Interviewer: Which surface of the target does this antibody Fv cover? The target is the flagellar protein FlbD from Actinomycetes: MITVTRLDSTRFAVNPDLIERIQESPDTTLHMVDGHVYVVREDMDAVIALVVDYRARVLGAAQALTSHAPAARTEV

The starting design is: VH: QVQLTESGPGLVAPSQSLSITCTVSGFSLSTGQAHWVRQPPGKGLEWLVVILGDGSTNYNSALKSRLSISKDNSKSQVFLKMNSLQTDDTAMYYCARLFSPVYWGQGTTLTVSS VL: DIELTQSPATLSVTPGDSVSLSCRASQSIETQLHWYQQKSHESPRLLIKYASIRASGIPSRFSGSGSGTDFTLSINSVETEDFGMYFCQQDFGAQLTFGGGTKLEIK

The two are predicted to dock like this:
Amino acid sequence: MITVTRLDSTRFAVNPDLIERIQESPDTTLHMVDGHVYVVREDMDAVIALVVDYRARVLGAAQALTSHAPAARTEV
Amino acid sequence: QVQLTESGPGLVAPSQSLSITCTVSGFSLSTGQAHWVRQPPGKGLEWLVVILGDGSTNYNSALKSRLSISKDNSKSQVFLKMNSLQTDDTAMYYCARLFSPVYWGQGTTLTVSS
Amino acid sequence: DIELTQSPATLSVTPGDSVSLSCRASQSIETQLHWYQQKSHESPRLLIKYASIRASGIPSRFSGSGSGTDFTLSINSVETEDFGMYFCQQDFGAQLTFGGGTKLEIK
Repeated sequence: MITVTRLDSTRFAVNPDLIERIQESPDTTLHMVDGHVYVVREDMDAVIALVVDYRARVLGAAQALTSHAPAARTEV
Repeated sequence: QVQLTESGPGLVAPSQSLSITCTVSGFSLSTGQAHWVRQPPGKGLEWLVVILGDGSTNYNSALKSRLSISKDNSKSQVFLKMNSLQTDDTAMYYCARLFSPVYWGQGTTLTVSS
Repeated sequence: DIELTQSPATLSVTPGDSVSLSCRASQSIETQLHWYQQKSHESPRLLIKYASIRASGIPSRFSGSGSGTDFTLSINSVETEDFGMYFCQQDFGAQLTFGGGTKLEIK
């Protein structure tokens, strides 16, 4: 999930896997795969940065889990 | 291309009211946003108000009692009114978009003097 | 309201120096912090958006960092056109505020 901001300052989380496209006309719109459209304060570069950061954090957390010797790895 | 152009009276006497206009192009006021920001000579920037596409507004809470914003979408104009002017309201008044993409007008000077 | 405190108030440097400008928020604003440059008799110019993203056309010697309450604008190898005022601005809440500014001047 990434957090974005409506023009009125209210914030909401959006699933970045469900963003079909981002447009600037000139305000930024998130076009969701289900047809919803959200107008947000963040520009295209900022939304892309949030998505990249989200995915980097997911990978970092997954790597942290695999960096320990698994206690249940032996004959159970 | 996005442009914002301010126009105002220049000089106003104390206790009177300010009316200034921002004319916009390159975006629609029916879906966009417009802000007013002021800057006293030699001082910092003070945000005053925003009007959104749906007509909703948010005012600087310290100045809310003296400020009124409105717009005419068909004329691409935004209007600021400020009541009970005093000499410390002397400033450059900017029309701007502060949510992306960011654009500033050139500003219009207001002098409040006897 | 969220207060933004900029320091130092004035920074005197020689062209070629590298500098850092501080902006501190009175409460967490996550990454909702933007940096502006303003030269004499000009409108503010957006430099950095969302704490760390350079605006279009901004030279790579400008960079931003920070999140939460502590933010930094860095200028690597100051050029003569960089002298002027620098403001931070937040839009985390409904009340937008600017910092008091840092003046970057020639030594």

Designer: It covers loops around target L7, P26 and R41, a strand bearing R11, and a helix bearing D45 and A46. Numbering is sequential along each chain. All structures and outcomes here are computed rather than measured, with each effect drawn from a comparison of predicted interfaces.

Interviewer: Each mutant builds on the best design so far, the incumbent. What does heavy S30T do?

Designer: Binding is expected to stay about the same. Neither serine nor threonine holds a contact with the target from this CDR-H1 position, so the starting design remains the incumbent.

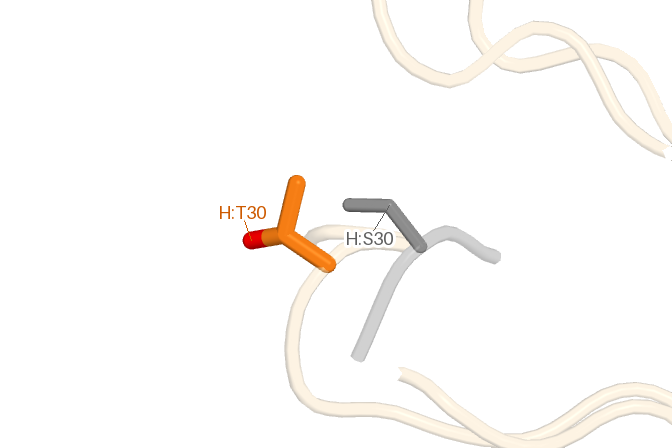
Heavy S30T, with no target residue near enough to draw; close-ups show old side chains in gray, new ones in orange and target residues in blue. These views use one predicted model apiece and draw its polar contacts as dashes; some don't hold up in repeat predictions, and the text doesn't count them.

Interviewer: And light Q32H, in CDR-L1?

Designer: This mutant is expected to be a stronger binder and becomes the incumbent. Glutamine grazes target T5, R11 and E42, and histidine only T5 and E42. The benefit may be indirect, since the backbone of light G93 gains a hydrogen bond to target R41.

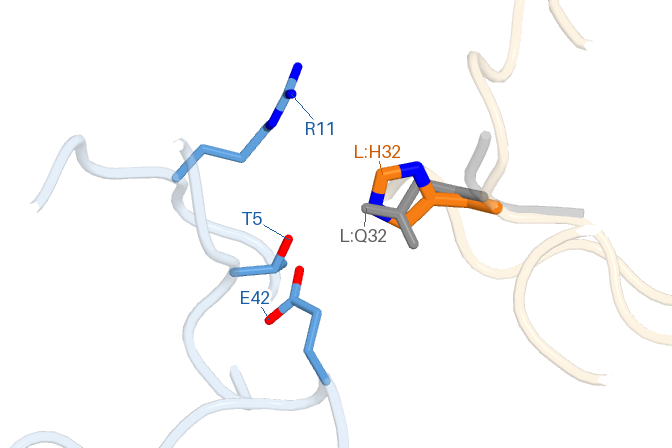
Light Q32H with target T5, R11 and E42.

Interviewer: What about light K49Y, in the framework?

Designer: A weaker binder is expected. Tyrosine still lies against target D43, but one hydrogen bond replaces lysine's salt bridges to D43 and D45, suggesting that this acidic patch prefers a positive charge. Hydrogen bonds from heavy Q33 to target D27 and light G93 to target R41 also disappear.

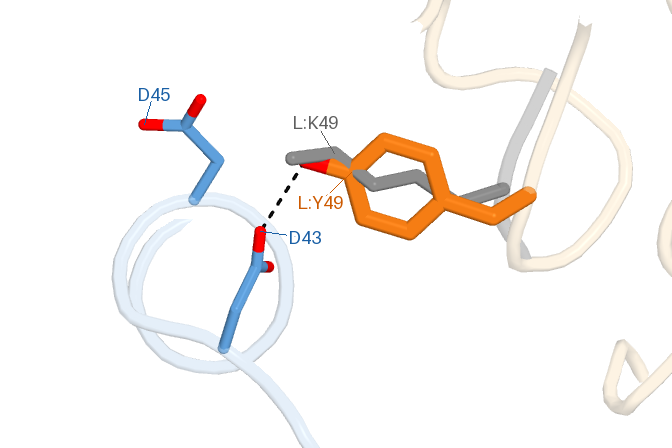
Light K49Y with target D43 and D45.

Interviewer: How does light E30M fare?

Designer: Predicted binding is essentially unchanged, so glutamate stays. Methionine gives up the CDR-L1 salt bridge to target R11, but the backbone of light F92 gains a hydrogen bond to that arginine, which may compensate.

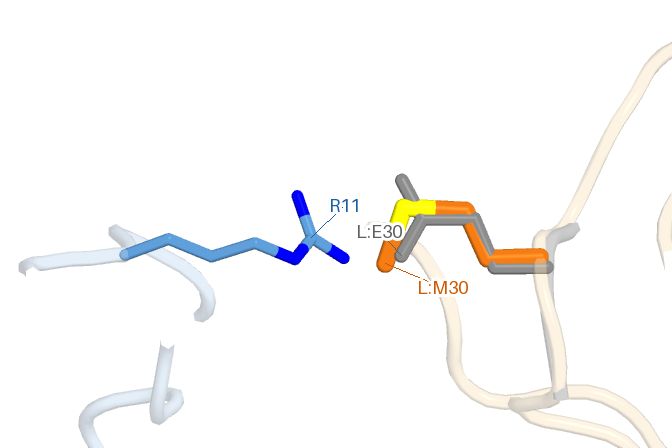
Light E30M with target R11.

Interviewer: What happens with light G93A, in CDR-L3?

Designer: It is expected to be a far weaker binder. Glycine's backbone hydrogen bond to target R41 is lost, and alanine makes no lasting contact. The loop may need a backbone shape that glycine adopts more easily than other residues.

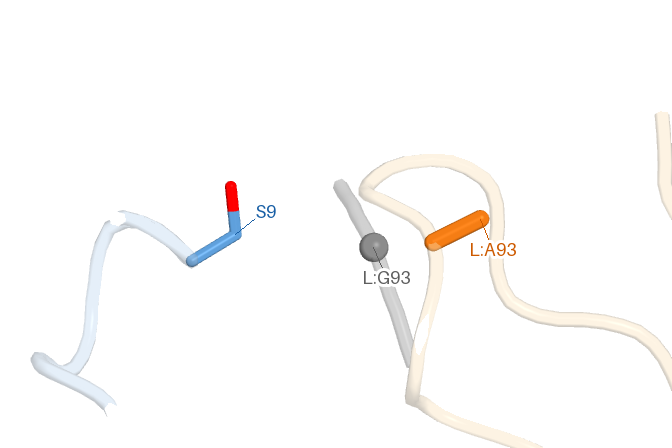
Light G93A with target S9.

Interviewer: And light G93F?

Designer: This is expected to bind more weakly than the incumbent. The same bond goes, as does the one from heavy Q33 to target D27. Phenylalanine costs less than the smaller alanine, so losing glycine seems a likelier cause than bulk.

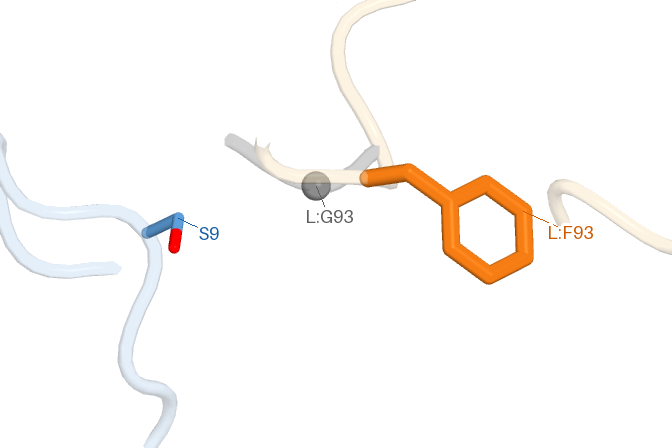
Light G93F with target S9.

Interviewer: What does light Y50A do in CDR-L2?

Designer: The prediction is a weaker binder. Tyrosine rests against target E42 and A46 and hydrogen-bonds to the backbone of R41 and E42, while alanine does neither. Heavy S100 and light K49 also stop packing against target D43, and light E30 loses its salt bridge, so the ring may help seat the whole binder.

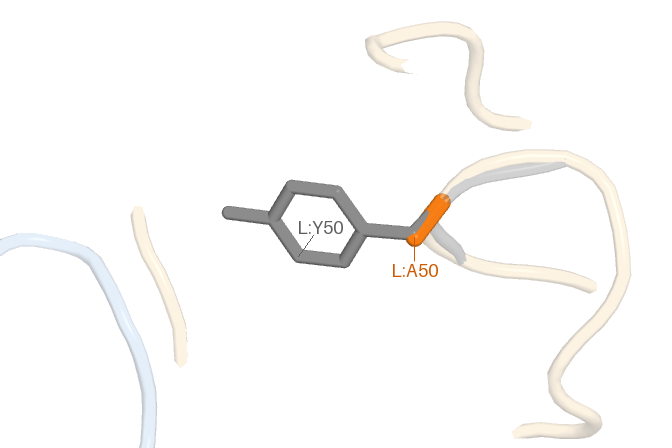
Light Y50A, with the old binder laid onto the new pose and no target residue near enough to draw.

Interviewer: How about heavy G32A, in CDR-H1?

Designer: Weaker binding is expected. Glycine brushes target L7 and D27, and alanine only D27. Heavy Q33 next door loses its hydrogen bond to target D27, and light G93 its bond to target R41, perhaps because the added methyl shifts the loop.

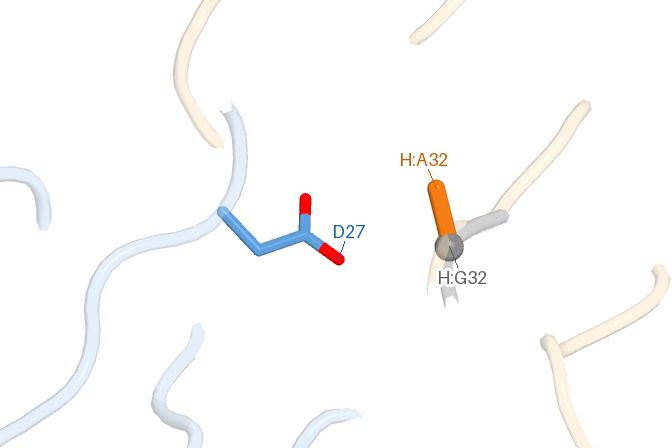
Heavy G32A with target D27.

Interviewer: And light F92P?

Designer: That mutant is expected to be a much weaker binder. A faint contact with target R11 gives way to faint ones with T5, S9 and R41, which hardly explains the drop. Proline restricts the backbone and may distort CDR-L3.

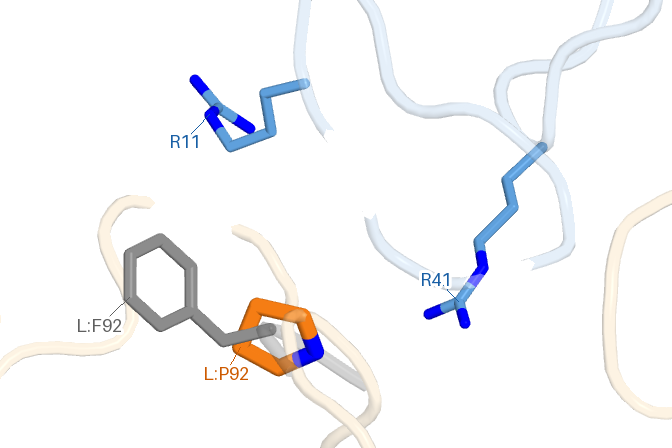
Light F92P with target R11 and R41.

Interviewer: What comes of heavy F27I?

Designer: It is expected to bind about as well as the incumbent, which stays. Both side chains lean on target P26 from CDR-H1, so a nonpolar contact seems sufficient without an aromatic ring.

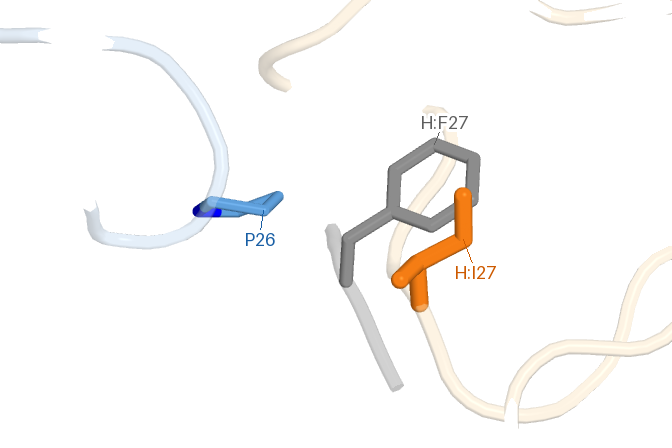
Heavy F27I with target P26.

Interviewer: What about heavy L52Y, in CDR-H2?

Designer: A far weaker binder is predicted. Leucine fits against target L7 and D8, whereas the tyrosine mutant cannot be placed reliably on the target. The ring may be too large, though there are no dependable contacts to confirm that.

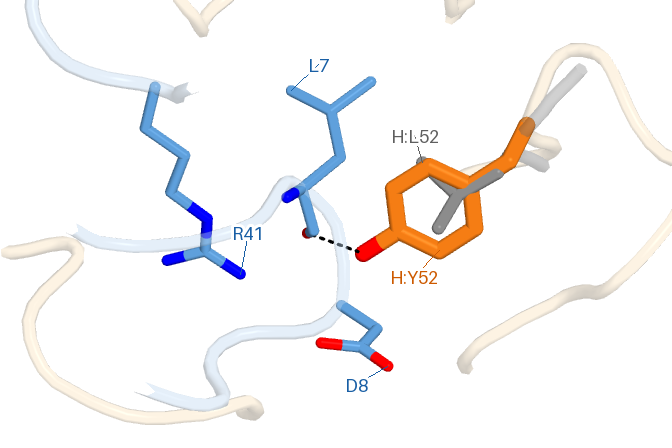
Heavy L52Y with target L7, D8 and R41.

Interviewer: And light I53L, in CDR-L2?

Designer: It is expected to be a stronger binder, and the edit joins light Q32H in the incumbent. Packing moves along the target helix from D45 and A46 to A46 and A49. Two alanines plausibly suit a nonpolar side chain better. The gain comes even though light G93 loses its bond to target R41.

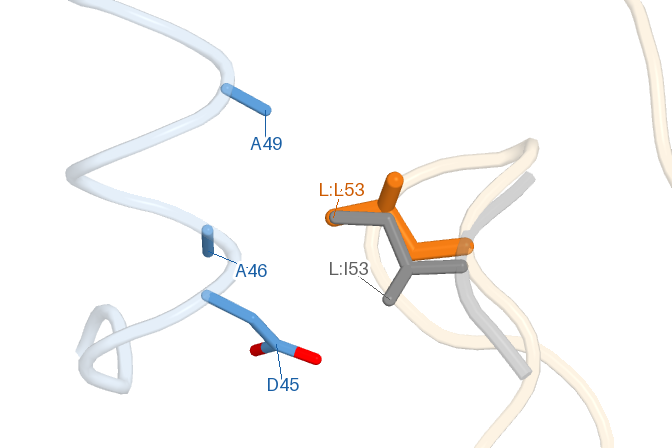
Light I53L with target D45, A46 and A49.

Interviewer: What does heavy P101M do in CDR-H3?

Designer: A far stronger binder is expected, so this edit is carried forward too. Proline contacts target P26, while methionine reaches E24 as well. Heavy R97 now also meets target P26, and heavy S100 trades packing against target D43 for hydrogen bonds to the backbone of P26 and T28. Removing proline may let the loop settle into a better fit.

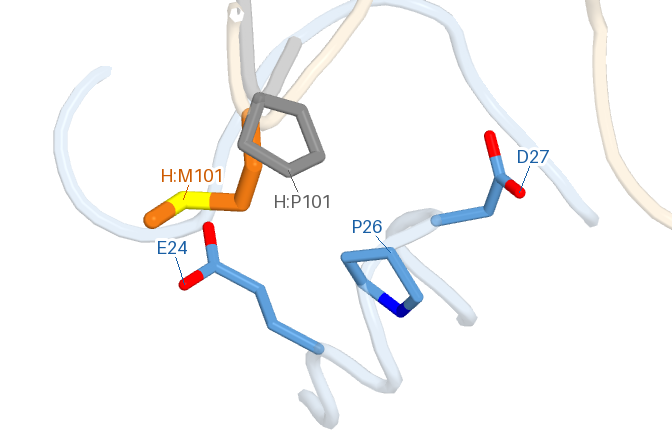
Heavy P101M with target E24, P26 and D27.

Interviewer: How does heavy F99D fare in that loop?

Designer: Binding is expected to be much weaker. Phenylalanine lies against target L7 and R41, and with aspartate no trustworthy arrangement of the complex emerges. Despite the nearby arginine, a short acidic side chain apparently cannot replace the ring's broad nonpolar surface.

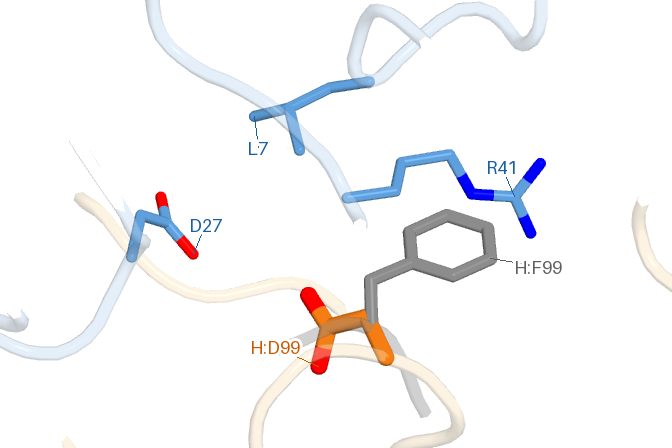
Heavy F99D with target L7, D27 and R41.

Interviewer: And heavy L52W?

Designer: It is expected to be a far weaker binder. Tryptophan contacts target L7, D27 and R41 instead of L7 and D8. Heavy T31 gains hydrogen bonds to the target backbone and heavy S100 regains target D43. However, heavy R97 loses its salt bridge to target D27, and heavy V2 and F99 come away from target P26 and L7, respectively. As with tyrosine, the ring probably crowds a site that fits leucine.

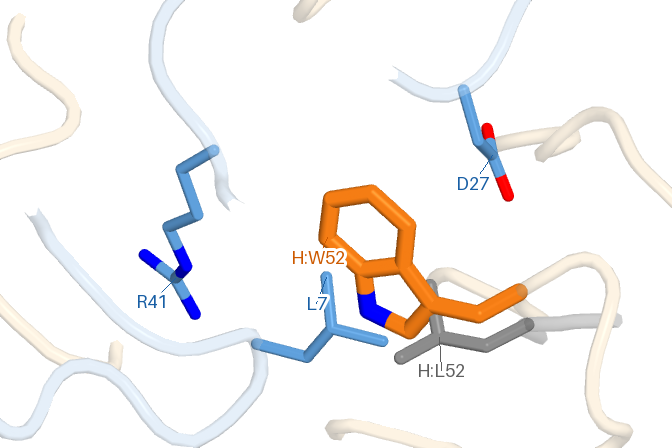
Heavy L52W with target L7, D27 and R41, the old binder laid onto the new pose.

Interviewer: What happens with heavy M101S?

Designer: No real change in binding is predicted, and methionine stays. Serine loses target E24 but still packs against P26 and hydrogen-bonds to its backbone. This suggests that the earlier gain owes more to removing proline than to methionine's reach.

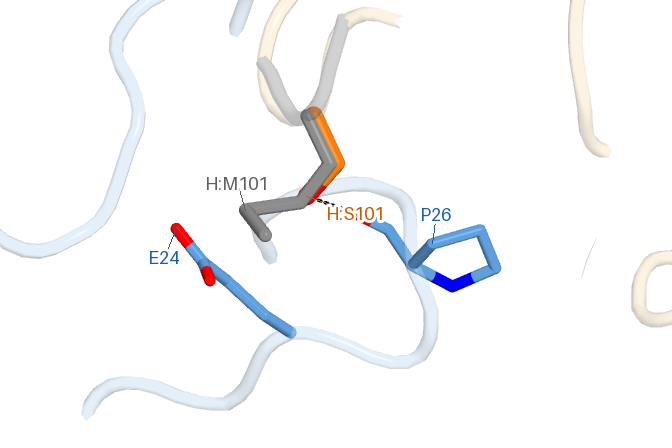
Heavy M101S with target E24 and P26.

Interviewer: And heavy S100E?

Designer: The expectation is a much weaker binder. Glutamate keeps hydrogen bonds to the backbone of target T28 and R41 and adds packing against L7, D27 and R41. It loses serine's bonds to the P26 backbone and T28 side chain, and heavy Q33 lets go of target D27. Its negative charge also sits close to that aspartate, so repulsion probably contributes.

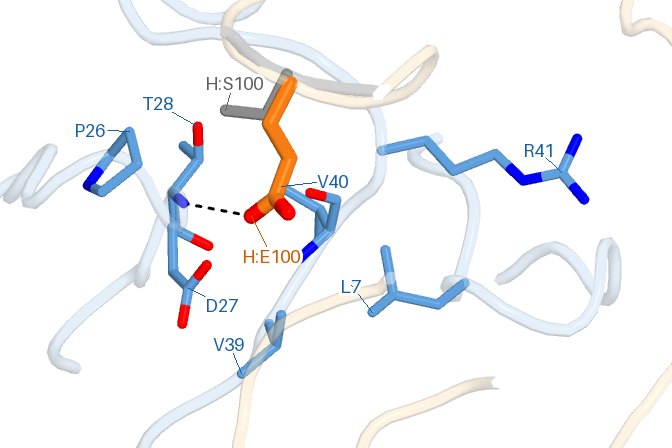
Heavy S100E with target residues including P26, D27, T28 and R41.

Interviewer: Which design is best overall?

Designer: The one combining light Q32H/I53L with heavy P101M. It is expected to be a far stronger binder than the start, and its interface is predicted with confidence: VH: QVQLTESGPGLVAPSQSLSITCTVSGFSLSTGQAHWVRQPPGKGLEWLVVILGDGSTNYNSALKSRLSISKDNSKSQVFLKMNSLQTDDTAMYYCARLFSMVYWGQGTTLTVSS VL: DIELTQSPATLSVTPGDSVSLSCRASQSIETHLHWYQQKSHESPRLLIKYASLRASGIPSRFSGSGSGTDFTLSINSVETEDFGMYFCQQDFGAQLTFGGGTKLEIK

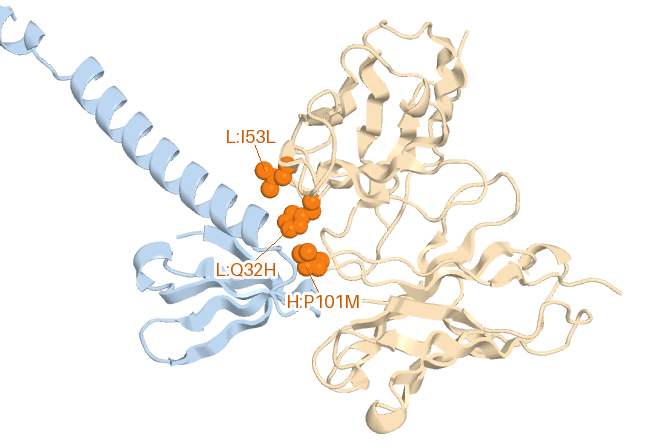
The final complex, with the target pale blue, the binder pale orange and side chains that differ from the start as orange spheres.

Interviewer: So what does this target want from a binder?

Designer: The predictions favor fitted nonpolar packing around target L7, from leucine at heavy 52 and phenylalanine at heavy 99. Near target P26 and T28, they favor a small hydrogen-bonding serine at heavy 100, and methionine or serine over proline at heavy 101, with heavy Q33 and R97 engaging target D27.

Along target E42 to A49, they favor a positive lysine at light 49, tyrosine at light 50 and leucine at light 53. Histidine is preferred at light 32 and glycine at light 93, while heavy 27, heavy 30 and light 30 tolerate the edits tried. The predictions argue against large rings at heavy 52, acidic side chains at heavy 99 or 100, alanine at heavy 32 and proline at light 92.